# A nanobody against a Mycobacterium bovis formyltransferase

The surface this nanobody covers on dTDP-4-amino-4,6-dideoxyglucose formyltransferase from Mycobacterium bovis is made of helices and adjoining loops. It mixes small hydrophobic residues with acidic side chains and exposed backbone.

The target sequence is: MTILILTDNVHAHALAVDLQARHGDMDVYQSPIGQLPGVPRCDVAERVAEIVERYDLVLSFHCKQRFPAALIDGVRCVNVHPGFNPYNRGWFPQVFSIIDGQKVGVTIHEIDDQLDHGPIIAQRECAIESWDSSGSVYARLMDIERELVLEHFDAIRDGSYTAKSPATEGNLNLKKDFEQLRRLDLNERGTFGHFLNRLRALTHDDFRNAWFVDASGRKVFVRVVLEPEKPAEA

The starting nanobody is: ELQLVESGGGLVQAGGSLTVSCAASGRLSDAINAGWSRQAPGKERELVAVIVISGIPLYADTVKGRFTISRDNAKNTLYLQMNSLKPEDTAMYYCAARSLSEPFETYWGQGTQVTVSG

Backbone model:
Amino acid sequence: MTILILTDNVHAHALAVDLQARHGDMDVYQSPIGQLPGVPRCDVAERVAEIVERYDLVLSFHCKQRFPAALIDGVRCVNVHPGFNPYNRGWFPQVFSIIDGQKVGVTIHEIDDQLDHGPIIAQRECAIESWDSSGSVYARLMDIERELVLEHFDAIRDGSYTAKSPATEGNLNLKKDFEQLRRLDLNERGTFGHFLNRLRALTHDDFRNAWFVDASGRKVFVRVVLEPEKPAEA
Amino acid sequence: ELQLVESGGGLVQAGGSLTVSCAASGRLSDAINAGWSRQAPGKERELVAVIVISGIPLYADTVKGRFTISRDNAKNTLYLQMNSLKPEDTAMYYCAARSLSEPFETYWGQGTQVTVSG
């Protein structure tokens, strides 16, 4: 069993290296557009024939490169995705789930020709608390991802799992849908809860996601800090 | 278990053409991929061509434009048409197919010798 792992994410790469150390017989690469220092690159669009011949399984751990049809049709491909398919498939699932209340979590699934769409191997839900931001949910999603992958790895490797397609198509969010959230309209009306959900969904570490234009035409970036009341004990 | 039997190898002059065939004991259309690899004396086995389950052909750079892989599902047979043959194409040519289901094994033929003289 020879496995190719493709990842462009620092957390997912750490998991991939741990898997490689435990199980051996794996190659770990980033895509051509990845920014991981010292990690070798693999352009799957240029190496399809070699990959199909050499590997029994291709794992996508947050790979930014789309897999071409010849790859998907020529070797078993499995994706690990920080969303709860079919809810809020695509870009930044935790952002949209904080806003709309749909489930978020980690999904391990077979790759088909649609984004985050293929038959589901395993899932685990991540609870969203009223003080969560995109950043805090994402941090827990990475922990859940590691646990779920390690728990199911033997079945994923051997293909001894049963994958099931979702009952519904759910919904899909694209990069443009996220970009449309970033601009805050100062004249928008709504509940305070609606605005808090919008702002905390757009708050992710030091990223300057949310912004508005003030009366003088200046762009102003917005992040929020939400802190639950601490209990008397730690 | 899938059994694969190659045929059609032989001696051919440089610049000539040859077709090798691979007869399968099961349905080739059910393999996730099927193809040809070759091994020259003292060298490692290398991929020549492969067809994925959807029928898309893929070729090694060294044979693009000269070799054509095809699959006949009715006859359950894989073909490699080799044109413009060169002495460096001299090798044992192996047919291979990978199972779509557990145990996900690759099945290999015994090979057919192709020798290009001149």
């Amino acid at each position: 069993m020879t496995i190719l792992i493709l990842t462009d994410n620092v957390h997912a790469h750490a998991l991939a290296v741990d898997l490689q150390a435990r199980h051996g017989d794996m190659d770990v690469y980033q895509s051509p557009i990845g920014q991981l220092p010292g990690v070798p690159r693999c352009d799957v669009a240029e190496r399809v024939a070699e990959i199909v011949e050499r590997y029994d399984l291709v794992l996508s751990f947050h790979c930014k490169q789309r897999f071409p049809a010849a790859l998907i049709d020529g070797v078993r491909c499995v994706n690990v995705h920080p969303g709860f398919n079919p809810y809020n498939r695509g870009w930044f699932p935790q952002v949209f789930s904080i806003i709309d209340g749909q489930k978020v979590g980690v999904t391990i699934h077979e790759i088909d020709d649609q984004l985050d769409h293929g038959p589901i191997i395993a899932q685990r839900e991540c609870a969203i608390e009223s003080w969560d931001s995109s950043g805090s949910v994402y941090a827990r999603l990475m922990d859940i991802e590691r646990e779920l992958v390690l728990e199911h790895f033997d079945a994923i490797r051997d293909g001894s799992y049963t994958a099931k397609s979702p009952a519904t198509e759910g919904n899909l969010n694209l990069k443009k849908d996220f970009e449309q959230l970033r601009r805050l309209d100062l004249n928008e009306r709504g509940t305070f809860g609606h605005f808090l959900n919008r702002l905390r969904a757009l708050t992710h570490d030091d990223f300057r996601n949310a912004w508005f234009v003030d009366a003088s035409g200046r762009k102003v970036f917005v992040r929020v800090v939400l802190e639950p009341e601490k209990p008397a004990e730690a | 278990e899938l059994q694969l039997v190659e045929s059609g190898g032989g001696l051919v002059q440089a610049g000539g053409s040859l077709t090798v065939s691979c007869a399968a004991s099961g349905r080739l259309s059910d393999a996730i991929n099927a193809g040809w690899s070759r091994q020259a004396p003292g060298k490692e086995r290398e991929l020549v061509a492969v067809i994925v389950i959807s029928g898309i052909p893929l070729y090694a750079d060294t044979v693009k434009g000269r070799f054509t892989i095809s699959r006949d599902n009715a006859k359950n047979t894989l073909y490699l048409q080799m044109n413009s043959l060169k002495p460096e194409d001299t090798a044992m040519y192996y047919c291979a197919a990978r199972s779509l289901s557990e145990p996900f094994e690759t099945y290999w033929g015994q090979g057919t010798q192709v020798t290009v003289s001149g």

Residues are numbered sequentially along each chain, not by an antibody scheme. At the start, the binder's CDR1 loop meets target V52, G74 and V75, while CDR2 covers target V48, A49, V52, A70, D73 and G74. CDR3 reaches target E53, D56, R76, D158 and G159, and the binder's framework residue L47 rests on target A49 and E53. All structures and outcomes here are computed predictions, with nothing measured in an assay.

1. What happens when R98->K and F104->G are made together in the binder's CDR3? Predicted affinity is higher, and both are kept. Like arginine, K98 forms a salt bridge with target D56 and a hydrogen bond to the backbone of target E53, and it also lies against E53. G104 gives up the ring's contacts with target R76, D158 and G159 and only grazes target M1 and D56. This round alone cannot apportion the credit.

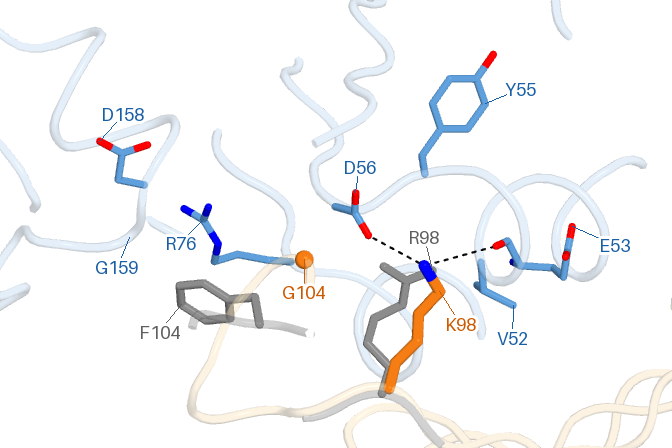
R98->K and F104->G near target E53, D56, R76 and D158, with old side chains gray, new ones orange and target residues blue. Throughout, dashed lines are the polar contacts of just the one model drawn; only those that persist from model to model count as bonds in the text.

2. How does S54->N in CDR2 fare? The calculation strongly disfavors it, so serine stays. Binder S54 sits against target D73 and hydrogen-bonds to it, whereas the asparagine variant cannot be placed reliably on the target. A short hydroxyl side chain probably fits beside this aspartate in a way that a longer amide cannot.

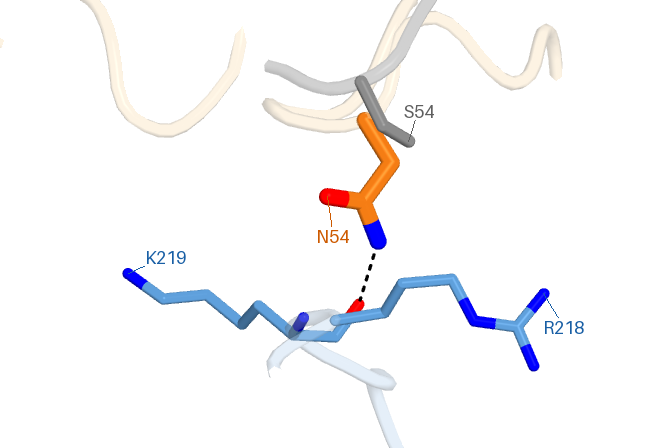
S54->N with target R218 and K219, the old binder overlaid on the new pose.

3. What does T106->K in CDR3 do? Computed binding goes up, and the lysine is carried forward. Threonine has no lasting contact with the target, but K106 forms a salt bridge with target E53. Binder K98 also gains hydrogen bonds to the backbone of target V52 and Y55, though it lies less closely against E53. A long, positive side chain reaching an acidic neighbor plausibly explains the gain.

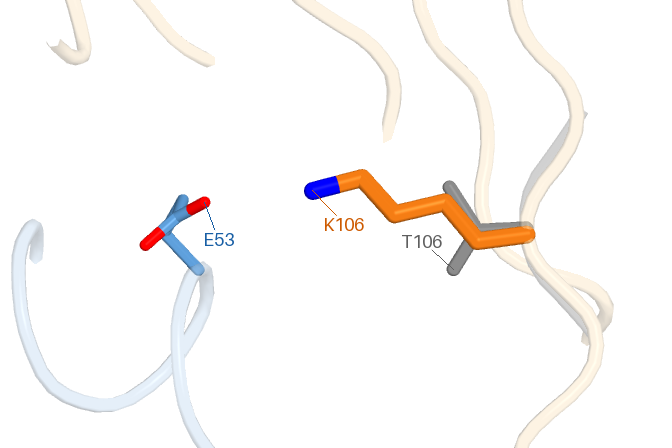
T106->K with target E53.

4. Which way does I32->W in CDR1 move the prediction? Predicted affinity is far lower, and the substitution is dropped. Binder I32 nestles against target G74 and V75, while tryptophan finds no stable contact. Binder N33 and V50 also lose interactions with target V52, and new contacts elsewhere do not compensate. The large ring seems to force a shift in how the binder sits.

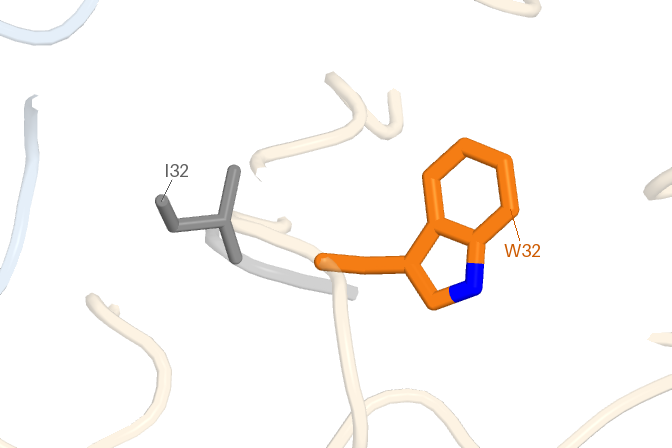
I32->W, with the old binder overlaid on the new pose and no target residue near enough to draw.

5. What comes of pairing N33->I in CDR1 with L58->I in CDR2? The predicted effect is strongly negative, and neither is kept. In the best design so far, N33 hydrogen-bonds to the backbone of target V52 and G74, and L58 covers target V48, A49 and A70. The variant has no dependable binding arrangement. An isoleucine side chain cannot make the amide's hydrogen bonds, but either substitution could contribute to the loss.

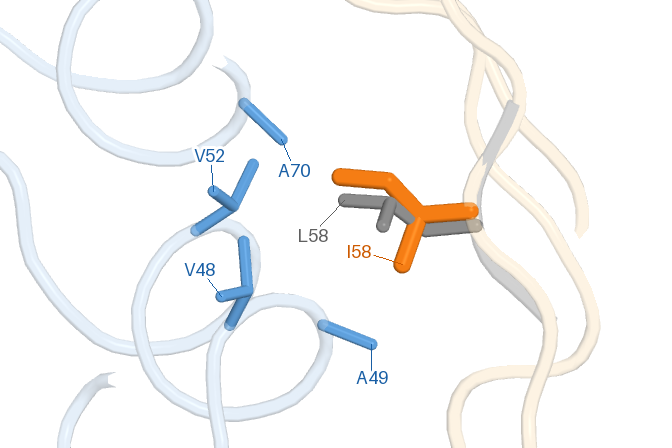
L58->I with target V48, A49, V52 and A70.

6. What if G104->F restores the starting residue in CDR3? Computed binding goes down, so glycine remains. The ring regains its contacts with target R76, D158 and G159, but binder N33 loses its hydrogen bond to the backbone of target V52, and binder K98 loses those to target V52 and E53. Making room for the ring appears to cost more than its contacts return, which suggests that its removal helps in round 1.

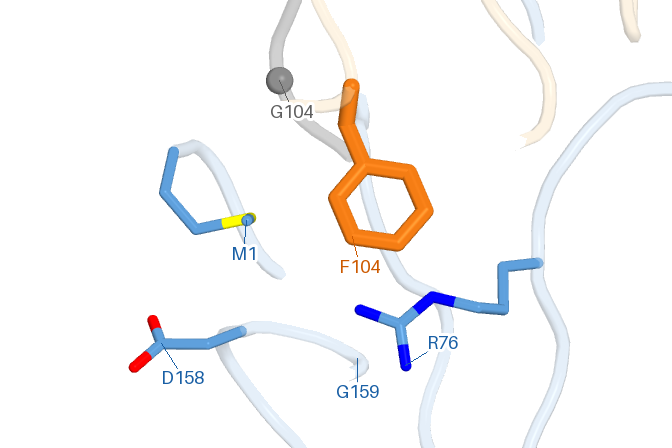
G104->F with target M1, R76, D158 and G159, the old binder overlaid on the new pose.

7. How does the design respond to A34->S in CDR1? The calculation slightly favors it, and serine joins the best design so far. Neither side chain makes a persistent contact with the target. The added hydroxyl might influence the binder's own loop, but the contacts do not explain this small gain.

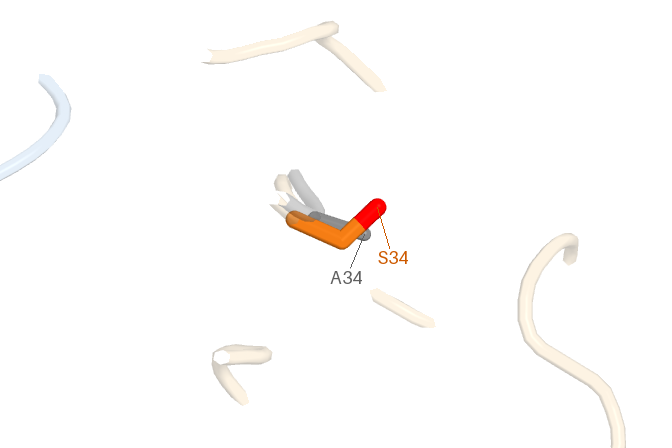
A34->S, with no target residue near enough to draw.

8. What does the reversal K98->R in CDR3 do by itself? Predicted affinity is about the same, and lysine stays. Arginine keeps the salt bridge with target D56 and the hydrogen bond to the backbone of target E53, but lacks those to target V52 and Y55. Binder K106 meanwhile gains one to the E53 backbone. The shared positive charge seems to matter more than the exact bonding pattern.

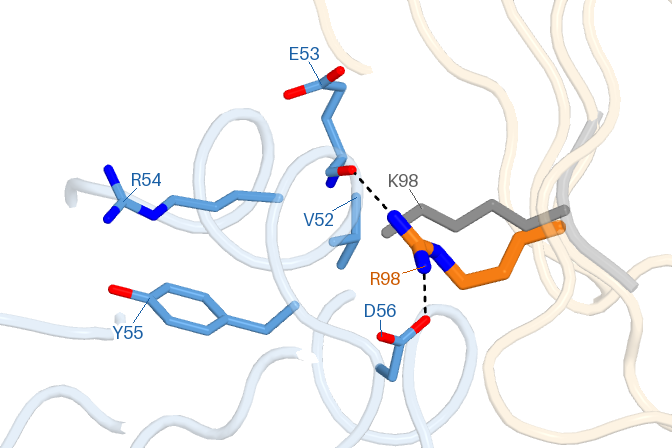
K98->R with target V52, E53, R54, Y55 and D56.

9. What is the effect of N33->L in CDR1? Computed binding falls sharply, and asparagine is retained. Its hydrogen bonds to the backbone of target V52 and G74 link two separate stretches of the target, and with leucine no convincing complex emerges. Leucine is similar in size but nonpolar, so the missing amide is the likely cause.

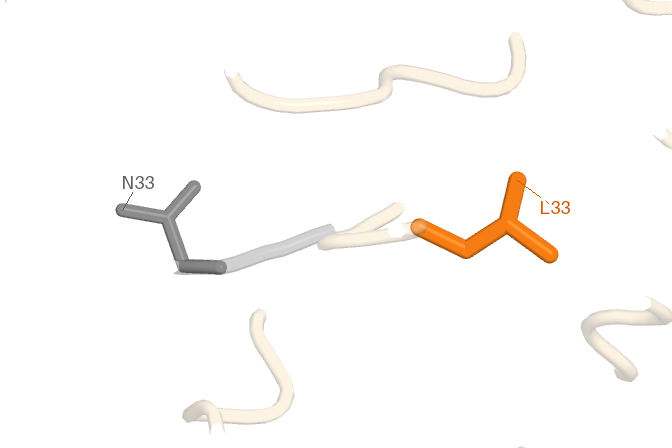
N33->L, with the old binder overlaid on the new pose and no target residue near enough to draw.

10. How does L58->I in CDR2 do alone? It is disfavored by the calculation and set aside. Isoleucine still touches target V48 and A49 but misses target A70, which leucine reaches. Branching closer to the backbone probably suits this hydrophobic patch less well. The loss is smaller than in round 5, suggesting that N33->I adds to the damage there.

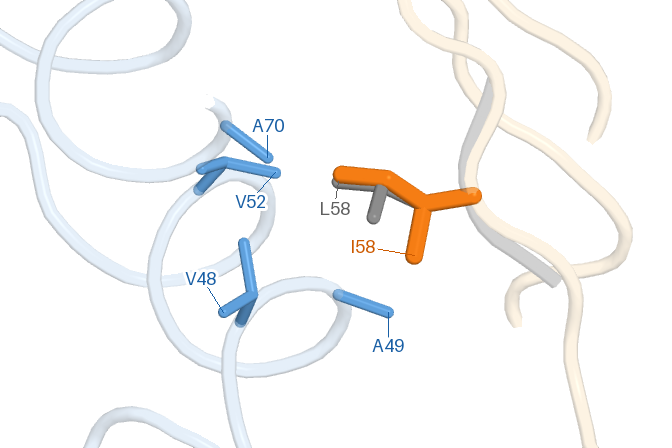
L58->I with target V48, A49, V52 and A70.

11. What follows from combining V52->H and S54->N in the binder's CDR2? Predicted affinity is much lower, and both are discarded. Binder V52 normally lies against target D73 and G74 while binder S54 hydrogen-bonds to D73, but this variant's position on the target is uncertain. Because S54->N alone causes a large loss in round 2, the result says little about histidine.

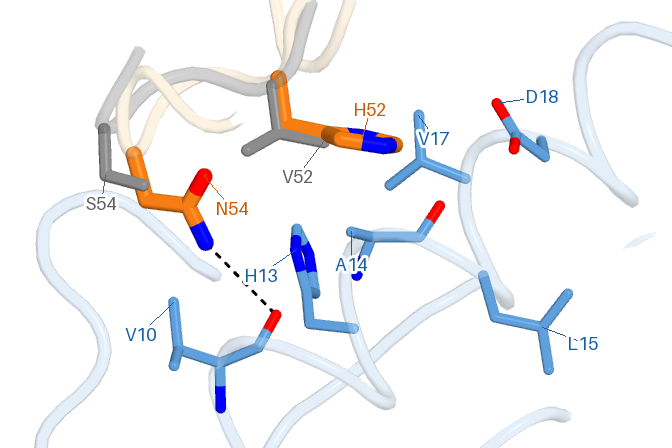
V52->H and S54->N with target V10, H13, A14, L15, V17 and D18, the old binder overlaid on the new pose.

12. Where does G104->R in CDR3 leave the design? The predicted effect is negative, so glycine stays. Where glycine only brushes target M1 and D56, arginine presses against target R76 and brings like charges together. Binder I53 loses its backbone hydrogen bond with target D73, and binder N33 and K98 lose theirs to target V52. Repulsion may contribute, but neutral phenylalanine also does worse here, so bulk is the likelier common cause.

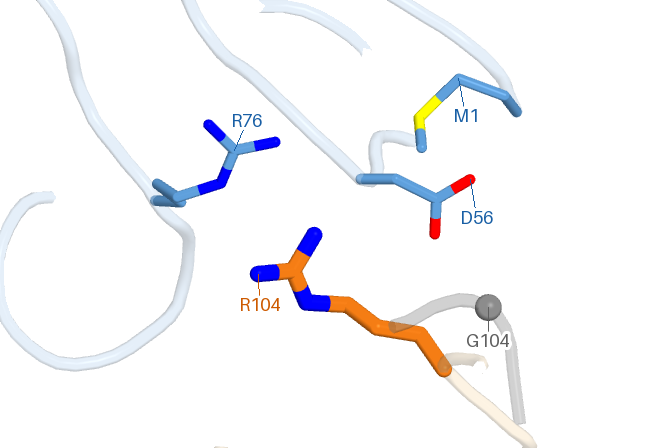
G104->R with target M1, D56 and R76, the old binder overlaid on the new pose.

13. What about N33->Q in CDR1 together with V50->W in CDR2? The pair is strongly disfavored by the calculation and is not adopted. Beforehand, binder N33 bonds to the backbone of target V52 and G74, and binder V50 rests on target A49 and V52. Afterward, no trustworthy arrangement is found. Glutamine may put its amide too far out, or tryptophan may crowd the helix, and this round cannot distinguish them.

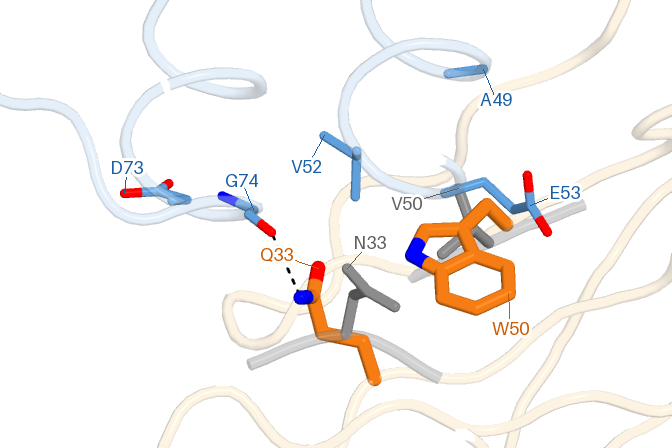
N33->Q and V50->W with target A49, V52, E53, D73 and G74.

14. How do I32->Q in CDR1 and V52->R in CDR2 fare together? Computed binding goes far down, and both original residues remain. Binder I32 and V52 together cover target D73, G74 and V75, whereas the variant has no well-defined placement. Long polar side chains may fit this close-lying stretch poorly, even with an aspartate available to arginine, though neither substitution is tested separately.

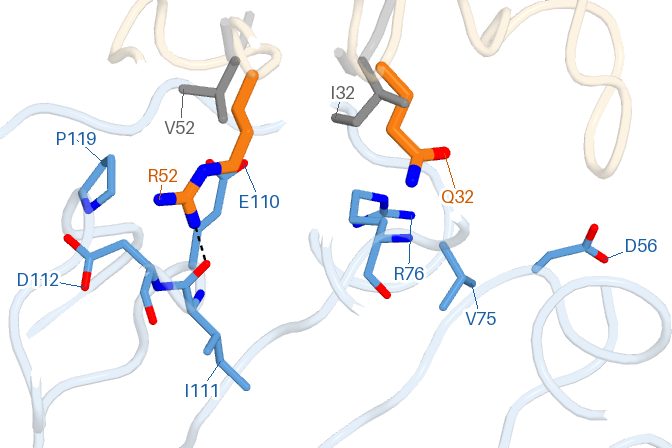
I32->Q and V52->R with target D56, V75, R76, E110 and D112, the old binder overlaid on the new pose.

15. What does Y59->W in CDR2 bring? The predicted effect is roughly neutral, and tyrosine is kept. Either ring only skims target A49, and a new contact between binder V52 and target A70 brings no clear benefit. Binder position 59 seems too peripheral for the choice between these aromatic residues to matter.

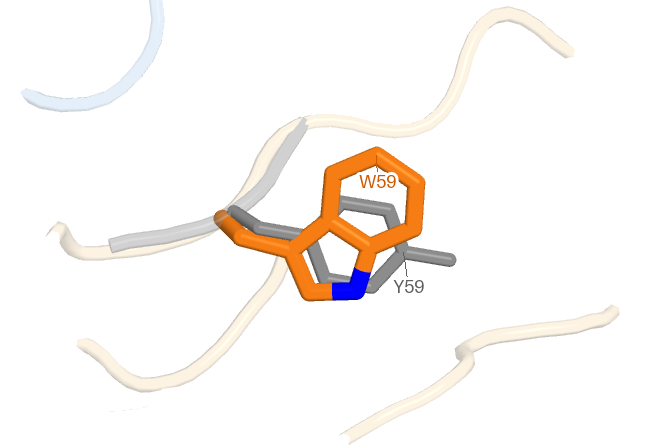
Y59->W, with no target residue near enough to draw.

16. What results from P103->Y in CDR3? Predicted affinity drops steeply, so proline stays. Proline lightly touches target M1, R76 and D158, while tyrosine settles against target D158 and S160. As in round 6, binder N33 loses its hydrogen bond to the backbone of target V52, and binder K98 loses those to target V52 and E53. The added bulk, or the loss of proline's rigidity, may pull these groups out of alignment.

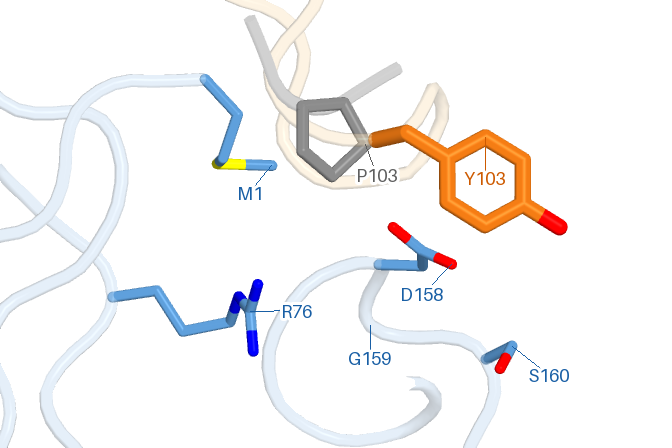
P103->Y with target M1, R76, D158, G159 and S160.

17. How does V52->N in the binder's CDR2 turn out? The calculation disfavors it heavily, and valine is retained. Valine fits against target D73 and G74, but with asparagine the complex cannot be modelled with confidence. The size change is modest, so polarity or shape is probably responsible. A need for a compact nonpolar residue also fits the histidine and arginine variants, although those carry other substitutions.

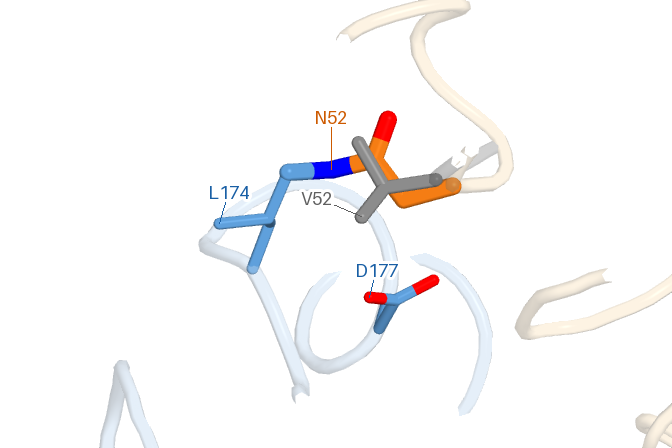
V52->N with target L174 and D177, the old binder overlaid on the new pose.

18. What happens with I32->L in CDR1 plus K98->R in CDR3? Computed binding goes down, and neither is carried forward. Leucine still meets target G74 and V75, and arginine still pairs with target D56, but binder I56 loses touch with target A69 and binder L58 with target A70. Since K98->R alone is neutral, the likely cause is leucine's different branching, by itself or in combination with the arginine.

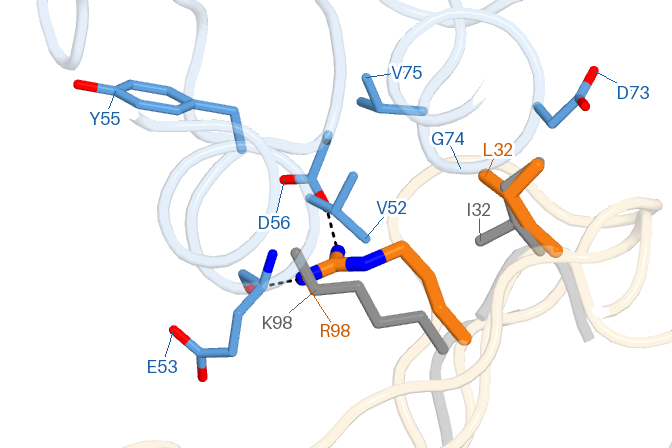
I32->L and K98->R with target V52, E53, Y55, D56, D73, G74 and V75.

19. What does A31->M in CDR1 do? The predicted effect is slightly positive, and methionine is kept. Neither alanine nor the longer, more flexible methionine stays in contact with the target, so the interface contacts offer no explanation.

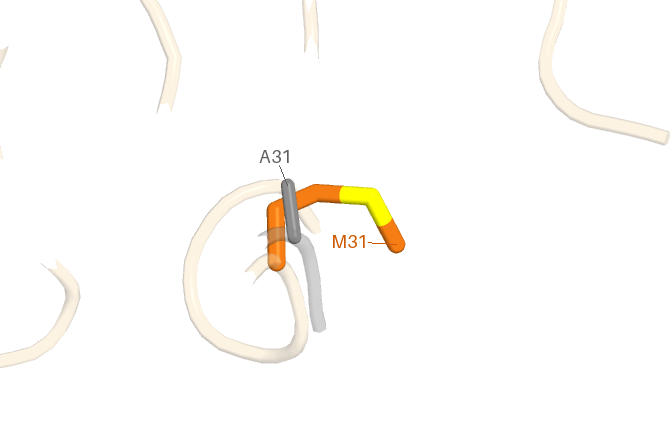
A31->M, with no target residue near enough to draw.

The best design overall carries A31->M, A34->S, R98->K, F104->G and T106->K. The calculation favors it by a wide margin over the starting nanobody, and its interface is modelled with confidence.

Its sequence is: ELQLVESGGGLVQAGGSLTVSCAASGRLSDMINSGWSRQAPGKERELVAVIVISGIPLYADTVKGRFTISRDNAKNTLYLQMNSLKPEDTAMYYCAAKSLSEPGEKYWGQGTQVTVSG

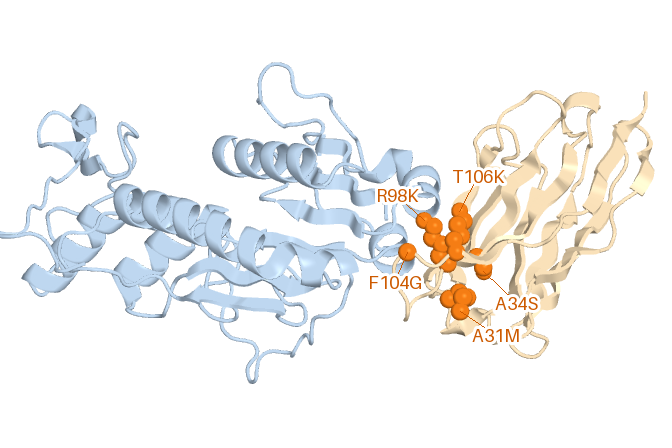
The whole final complex, with the target pale blue, the binder pale orange and the side chains that differ from the start as orange spheres.

Against this target, the predictions favor a binder that combines closely fitting aliphatic side chains with hydrogen bonds to exposed backbone. Binder I32 and V52 cover the target stretch from D73 to V75, while binder L47, V50, I56 and L58 cover the helical surface around target V48, A49, V52, A69 and A70. Binder N33 supplies a short amide for the backbone of target V52 and G74, and binder S54 and the backbone of I53 hold target D73. The roles of binder L47, I53 and I56 rest on modelled contacts alone, since none is varied.

In CDR3, the predictions favor positive charge facing the target's acids: lysine or arginine at 98 for target D56, and lysine at 106 for target E53. They also prefer proline at 103 and glycine at 104, where larger residues gain peripheral contacts while hydrogen bonds to the target backbone are lost. The changes to avoid, by these predictions, are bulk at binder positions 32, 103 and 104, a nonpolar residue at 33, a polar one at 52, a longer amide at 54 and altered branching at 58.